Our target was Peptidase M23 from Streptomyces.

The target sequence: MGSILGTTALVAAGSFFSAAPASAATTGTCYTDRPCLLLFYNSAYEGSHIKIGGGSISNLAGYTYPYAGAGQGQPVKNNAASAHFRADSSFYPSSMTVFYNSGYGGPCDRFMGHELTWKYGPKLVRTYNENASVKQVLGTYQANHPTDCFNW

The starting minibinder: QLKTLEQQLPAPARQRLAEIRQSDKSDEEKLDAIEEVYDHQPEKIRKLYWKLMEKTGSSDPREILKLFQ

Every structure and every change in binding that follows was predicted by a computational model, and none was observed in an experiment.

## Mutant 1: positions 50 and 51

With the starting design as the baseline, W to F at position 50 and K to N at position 51 raised predicted affinity. Both sat on the binder's fourth helix. W50 had rested against the target's L38, F40 and H84, and the smaller phenyl ring kept those partners while adding Y45 and H49. N51 gave up a salt bridge to target E46 and only grazed A44 and Y45. Perhaps a better ring fit outweighed the lost charge pair, but the substitutions came together, so we cannot divide the credit. Both went into the new baseline.

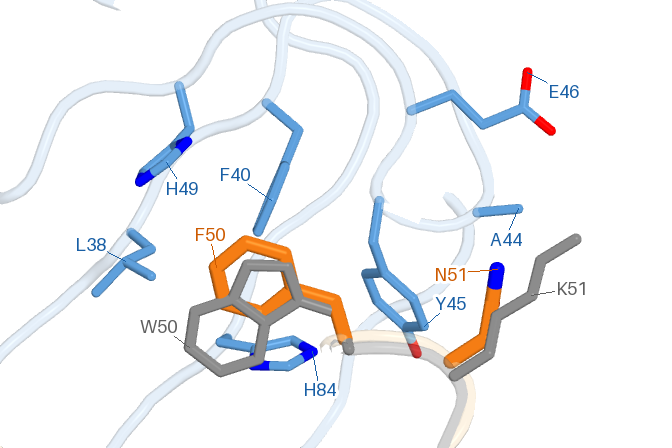
W to F at 50 and K to N at 51 near target L38, F40, Y45, E46, H49 and H84, with old side chains gray, new ones orange and target residues blue. Only one of the repeated predictions is pictured each time, with dashes for its possible hydrogen bonds; a bond that most other predictions lack is treated as absent in the text.

## Mutant 2: positions 39, 43 and 54

D to E at position 39, E to N at 43 and E to K at 54 seemed to hurt predicted binding badly. In the baseline, D39 on the third helix had a hydrogen bond to target H49 and a salt bridge to target K51. On the fourth helix, E43 bonded to the backbone of target G47 and A70, and E54 to target Y45. The mutant could not be placed reliably, so damage to these polar links was only an inference. The baseline stood.

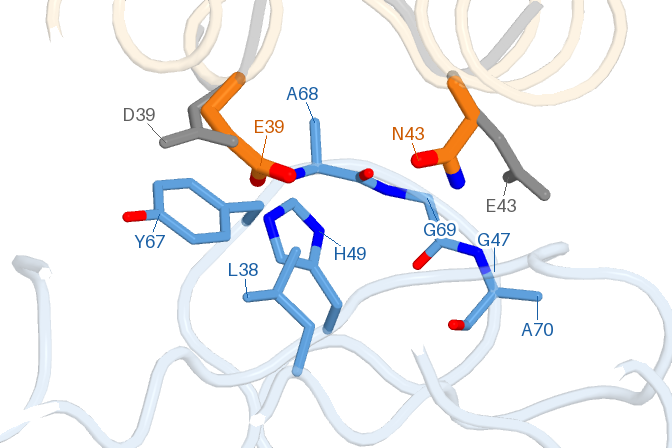
D to E at 39 and E to N at 43, laid onto the earlier pose near target G47, H49, Y67 and A70.

## Mutant 3: positions 28, 36 and 54

Carrying E to F at position 28, E to R at 36 and E to L at 54, the binder was predicted to attach far less firmly. E28 had leaned on target T32 and L116, E36 had brushed target K51, and E54 had met target Y45 and Y120. Three acids disappeared at once, and the new arginine may have been repelled by that lysine. With no dependable pose to inspect, the cause stayed open, and the set was dropped.

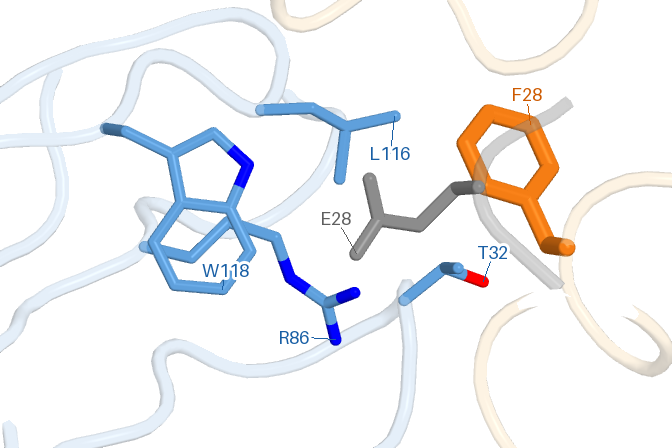
E to F at 28, with target T32, R86, L116 and W118.

## Mutant 4: positions 40 and 43

Relative to the baseline, H to F at position 40 and E to Q at 43 sharply lowered computed affinity. Binder H40 had only skimmed target Y67, whereas E43 had hydrogen-bonded to the target's backbone. Glutamine has the reach of glutamate without its charge, which could weaken such bonds, but the binding geometry was uncertain and the phenylalanine might also have been responsible. Neither was kept.

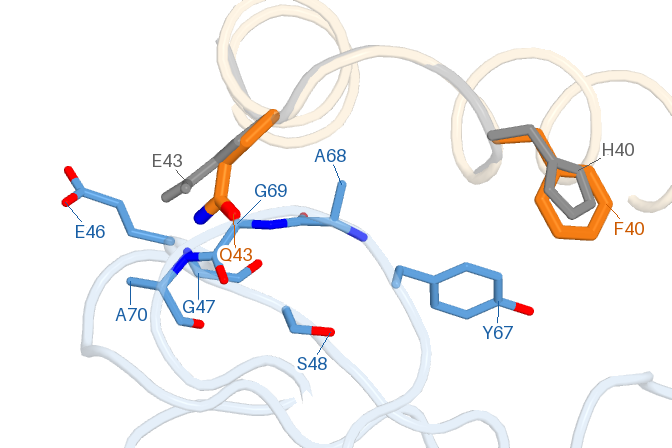
H to F at 40 and E to Q at 43, superimposed on the earlier pose beside target G47, Y67 and A70.

## Mutant 5: positions 36, 50 and 61

E to D at position 36, F to S at 50 and P to M at 61 appeared to do great harm to modelled binding. Binder F50 had filled the patch around target L38 and F40, P61 on the fifth helix had touched target L116, and E36 had made little contact. No trustworthy complex emerged. One plausible reading was that a small, polar serine left that nonpolar patch uncovered. The baseline was unchanged.

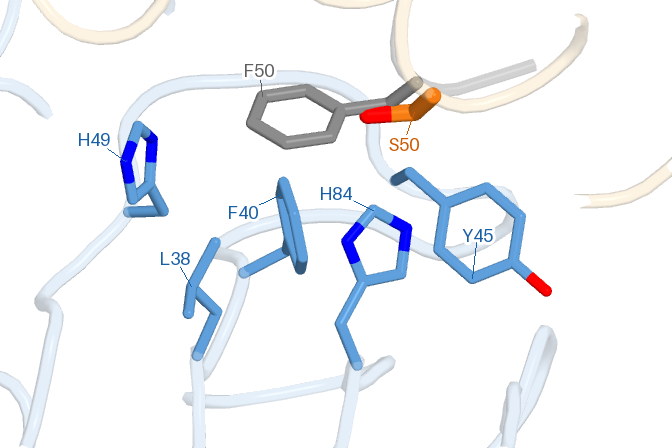
F to S at 50 among target L38, F40, Y45, H49 and H84.

## Mutant 6: positions 28, 43 and 50

With E to D at position 28, E to N at 43 and F to M at 50, the binder was expected to hold on much more weakly. The first two shortened side chains that had reached target T32 and L116 and the backbone of G47 and A70. The third put a flexible chain where a flat ring had met the target's aromatic residues. Any of these could have mattered, since the model settled on no clear arrangement, and all were discarded.

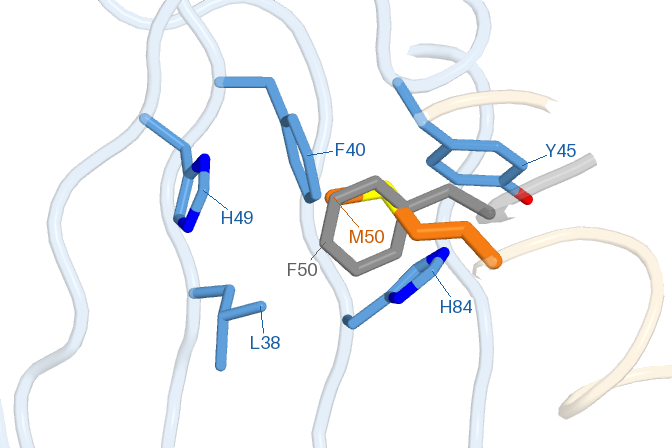
F to M at 50, facing target L38, F40, Y45, H49 and H84.

## Mutant 7: position 32

D to F at position 32, on its own, raised predicted affinity above the baseline. This third-helix aspartate had formed a salt bridge with target R86. Phenylalanine instead lay against the target loop at C30, Y31 and T32, while binder E35 picked up a salt bridge to R86. So the binder apparently covered more surface without leaving the arginine unpaired. That seemed to outweigh binder E43 coming close to the like charge of target E46, and F32 joined the baseline.

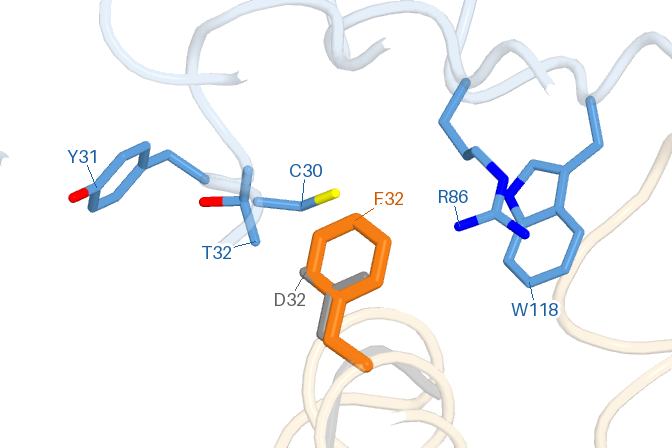
D to F at 32, with target C30, Y31, T32 and R86.

## Mutant 8: position 43

E to M at position 43 seemed to hurt computed binding. Notice that this removed the awkward pairing with target E46. However, it also removed the hydrogen bonds to the backbone of target G47 and A70, leaving methionine against G69 alone. A carboxylate is a good partner for backbone amides, and those bonds were probably worth more than the relief from repulsion. E43 stayed.

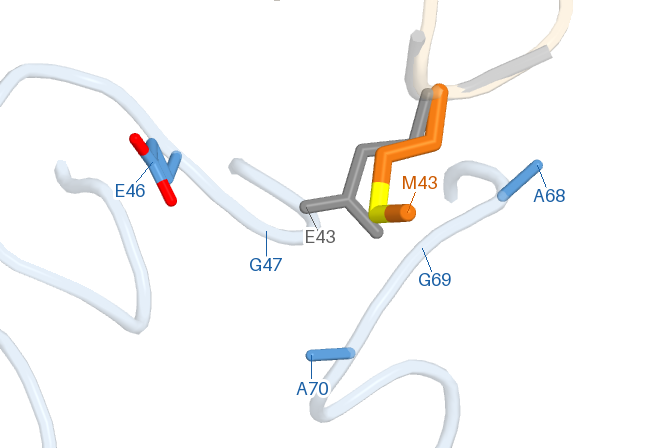
E to M at 43 beside target E46, G47, G69 and A70.

## Mutant 9: positions 32, 40 and 50

Bearing F to Q at position 32, H to R at 40 and F to R at 50, the binder was predicted to grip far less firmly. It lost the rings that had met the target's C30 to T32 loop, its Y67, and its patch around L38 and F40. Burying an arginine in that last patch would likely be costly, although there was no reliable structure to confirm it. Nothing was carried forward.

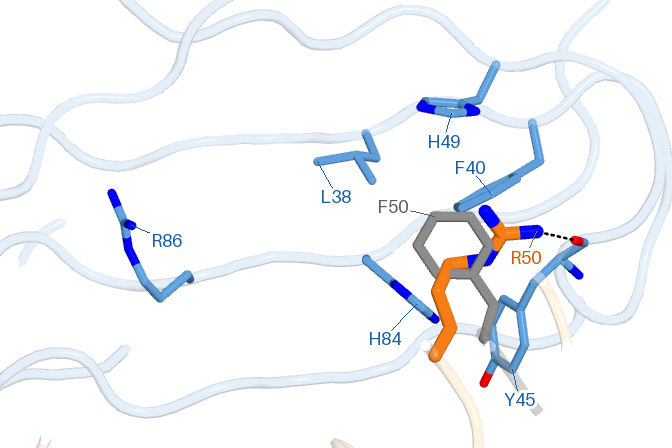
F to R at 50, with target L38, F40, Y45, H49, H84 and R86.

## Mutant 10: position 46

Against the baseline, R to L at position 46 greatly lowered modelled affinity. From the fourth helix, binder R46 had hydrogen-bonded to the backbone of target G47 and A68 and rested on target H49. Leucine is shorter, and its side chain cannot donate hydrogen bonds. This single substitution left the docking unresolved, suggesting that the arginine helped anchor the binder, and R46 was retained.

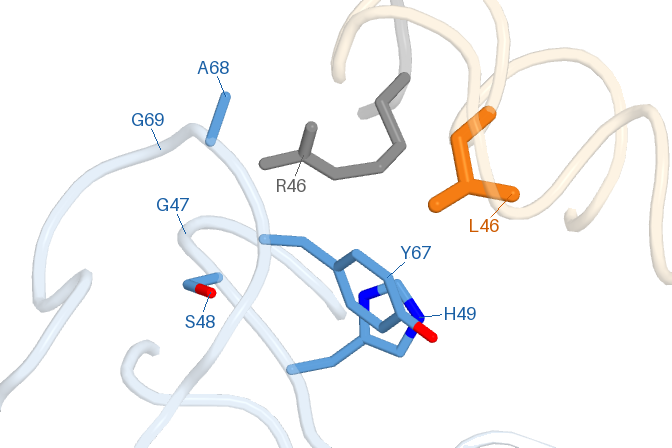
R to L at 46 near target G47, H49 and A68.

## Mutant 11: positions 31, 43 and 46

L to A at position 31, E to D at 43 and R to M at 46 looked very damaging to predicted binding. Binder L31 had made only glancing contact with target W118, but E43 and R46 had both bonded to the target's backbone. Aspartate may have fallen short, and methionine lacked arginine's donors. The placement was too uncertain to check either idea, and the baseline held.

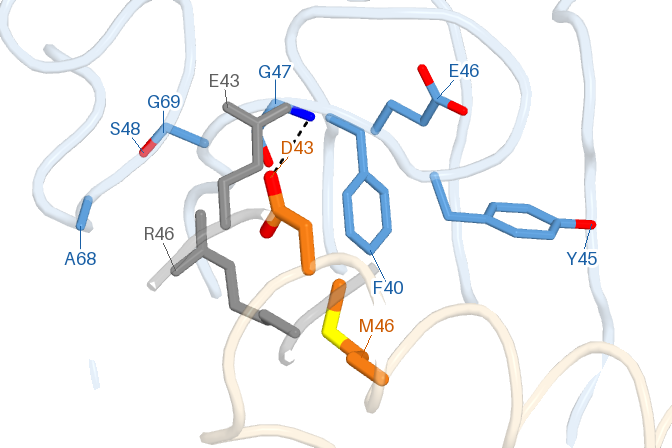
E to D at 43 and R to M at 46, with target E46, G47, A68 and G69.

## Mutant 12: positions 28 and 46

With E to A at position 28 and R to Y at 46, the binder was expected to attach much less tightly. Alanine trimmed a side chain that had touched target T32 and L116. Tyrosine can hydrogen-bond, but one hydroxyl on a rigid ring probably could not replace arginine's links to target G47 and A68. The mutant had no convincing bound position and was set aside.

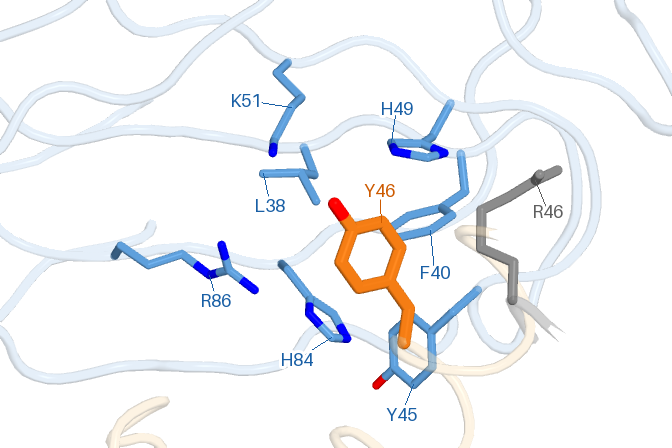
R to Y at 46, laid onto the earlier pose, with target L38, F40, Y45, H49 and H84.

## Mutant 13: positions 28 and 39

E to Q at position 28 and D to R at 39 took computed affinity far below the baseline. The first was a mild change beside target T32 and L116. The second reversed the charge of a residue that had paired with target K51 and bonded to target H49. Repulsion from the lysine was the natural suspect, though no secure pose showed it. Neither substitution survived.

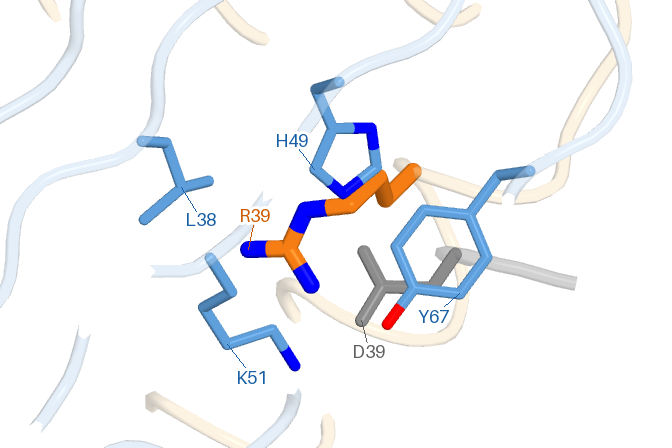
D to R at 39 beside target L38, H49, K51 and Y67.

## Mutant 14: positions 32 and 51

F to Y at position 32 and N to K at 51 seemed to help predicted binding. Tyrosine stayed against target C30 and T32 and exchanged contact with Y31 for R86. Binder K51, the original residue, recovered its salt bridge to target E46 and also pressed against target A44. This hinted that the first mutant had gained despite its asparagine, although neither comparison isolated position 51. Both substitutions entered the baseline.

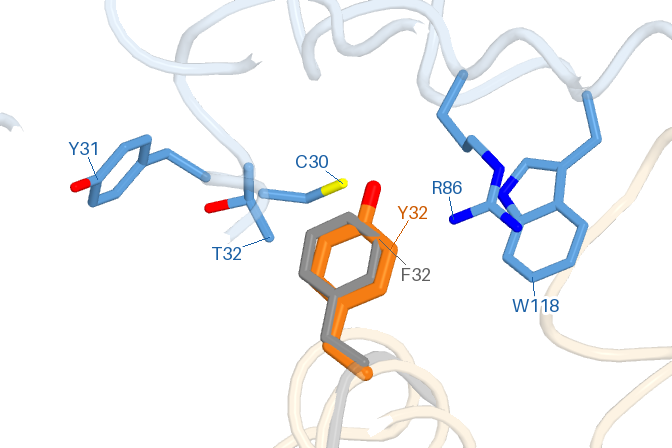
F to Y at 32, with target C30, Y31, T32 and R86.

## Mutant 15: position 46

Carrying R to T at position 46, the binder was modelled as attaching far less firmly. In this baseline, R46 bonded to target H49 as well as the backbone of G47 and A68. Threonine is polar but was presumably too short to span that gap, and the complex was left poorly defined. As with leucine, replacing this one residue was enough, so the arginine remained.

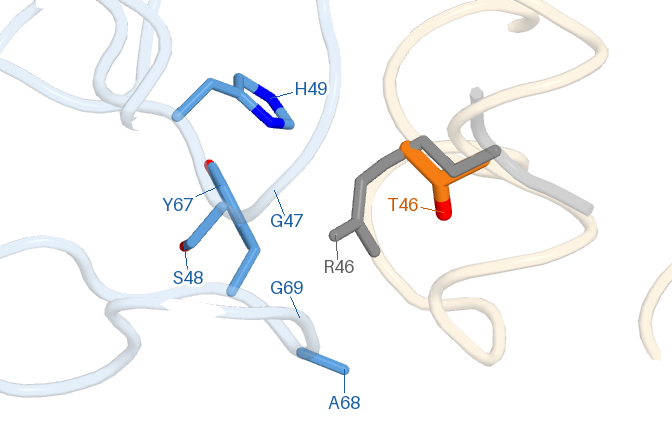
R to T at 46 near target G47, H49 and A68.

## Mutant 16: positions 28, 53 and 54

Compared with the baseline, E to L at position 28, M to I at 53 and E to L at 54 raised predicted affinity. Position 28 shifted its contact from target L116 to T32. I53 sat only loosely near the target, losing methionine's contact with W118 and a backbone hydrogen bond to Y120. L54 gave up the hydrogen bond to target Y45 but stayed against Y45 and Y120 and added A44 and P122, a setting that should suit a nonpolar side chain.

Elsewhere, binder E36 gained a hydrogen bond to target T29, binder K47 formed a salt bridge with target E46, and binder E43 no longer crowded that acid. The gain could have had several sources, and all three substitutions were carried forward. Recall that L54 also appeared in the third mutant, so a poor result for a group need not condemn each member.

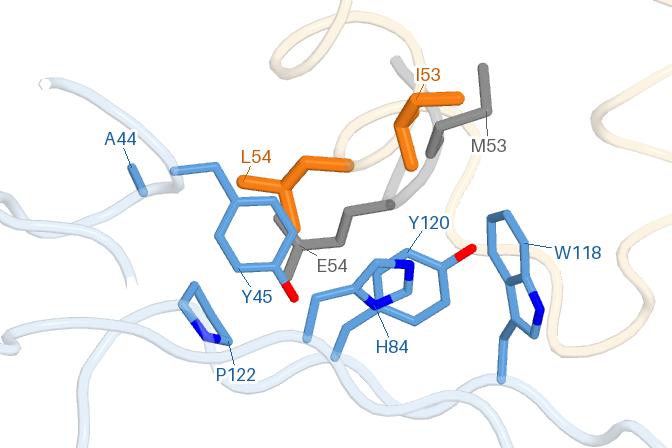
E to L at 54 and M to I at 53 among target A44, Y45, W118, Y120 and P122.

## Mutant 17: positions 57 and 61

G to M at position 57 and P to L at 61 appeared to hurt computed binding severely. In the binder's loop, M57 merely grazed target Y120, as glycine had. L61 kept target L116 but lost W118, and binder K51 lost its salt bridge to target E46. These changes hardly explained so large a drop. Glycine and proline both have unusual backbone preferences and may have shaped the turn into the fifth helix. Both stayed in the baseline.

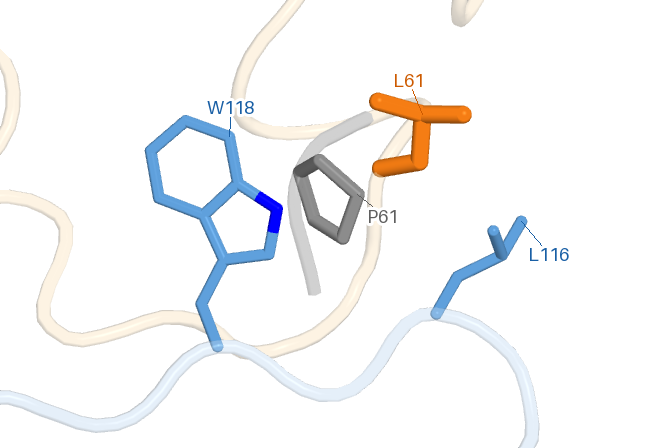
P to L at 61, with target L116 and W118.

## Mutant 18: positions 35, 50 and 57

With E to M at position 35, F to W at 50 and G to W at 57, the binder was predicted to hold far less firmly. Methionine could not keep E35's salt bridges to target K51 and R86, and a bulky tryptophan replaced the loop glycine near target Y120. Since the starting design had accommodated W50, the other two were likelier causes, but no credible pose was available to decide. The mutant was rejected.

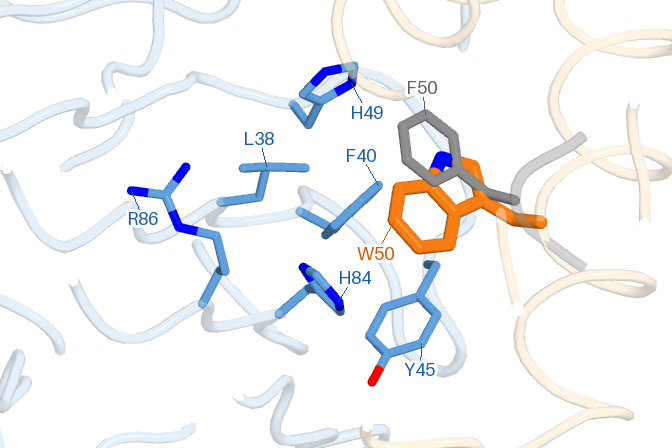
F to W at 50 among target L38, F40, Y45, H49 and H84.

## What the predictions favored

The best design overall was the sixteenth mutant, with a confidently modelled interface and far better predicted binding than the start. It differed by L28, Y32, F50, I53 and L54.

Its sequence: QLKTLEQQLPAPARQRLAEIRQSDKSDLEKLYAIEEVYDHQPEKIRKLYFKLILKTGSSDPREILKLFQ

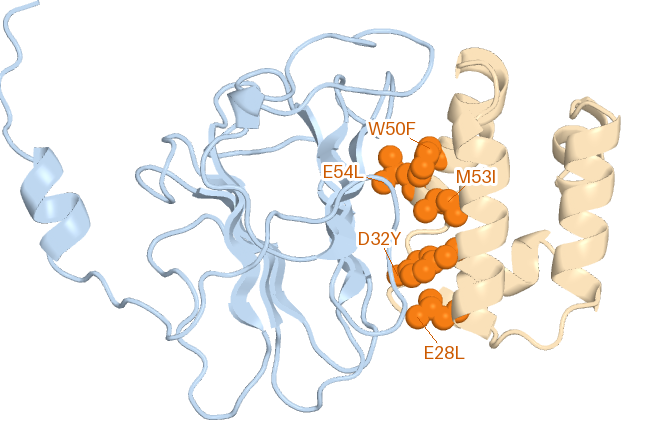
The whole final complex, with the target pale blue, the binder pale orange and side chains that differ from the start as orange spheres.

So what did this target want from a binder? The predictions favored long, charged side chains that could hydrogen-bond to its loop backbone, namely arginine at binder position 46 and glutamate at 43. They also favored an aromatic ring at 32 against the target's C30 to T32 loop. Single substitutions supported each of these.

The remaining preferences rested on contacts and grouped substitutions. They included phenylalanine at binder position 50 against target L38, F40, Y45 and H49, and leucine at 54 beside target Y45 and Y120. Binder acids at 35 and 39 complemented target K51, with E35 also reaching R86, while binder lysines at 47 and 51 complemented target E46.

What the predictions disfavored most clearly was replacing binder R46 or E43. Less certainly, they argued against a nonaromatic residue at 50, against removing or reversing the charges at 35 and 39, and against putting bulkier side chains in place of the binder's G57 and P61.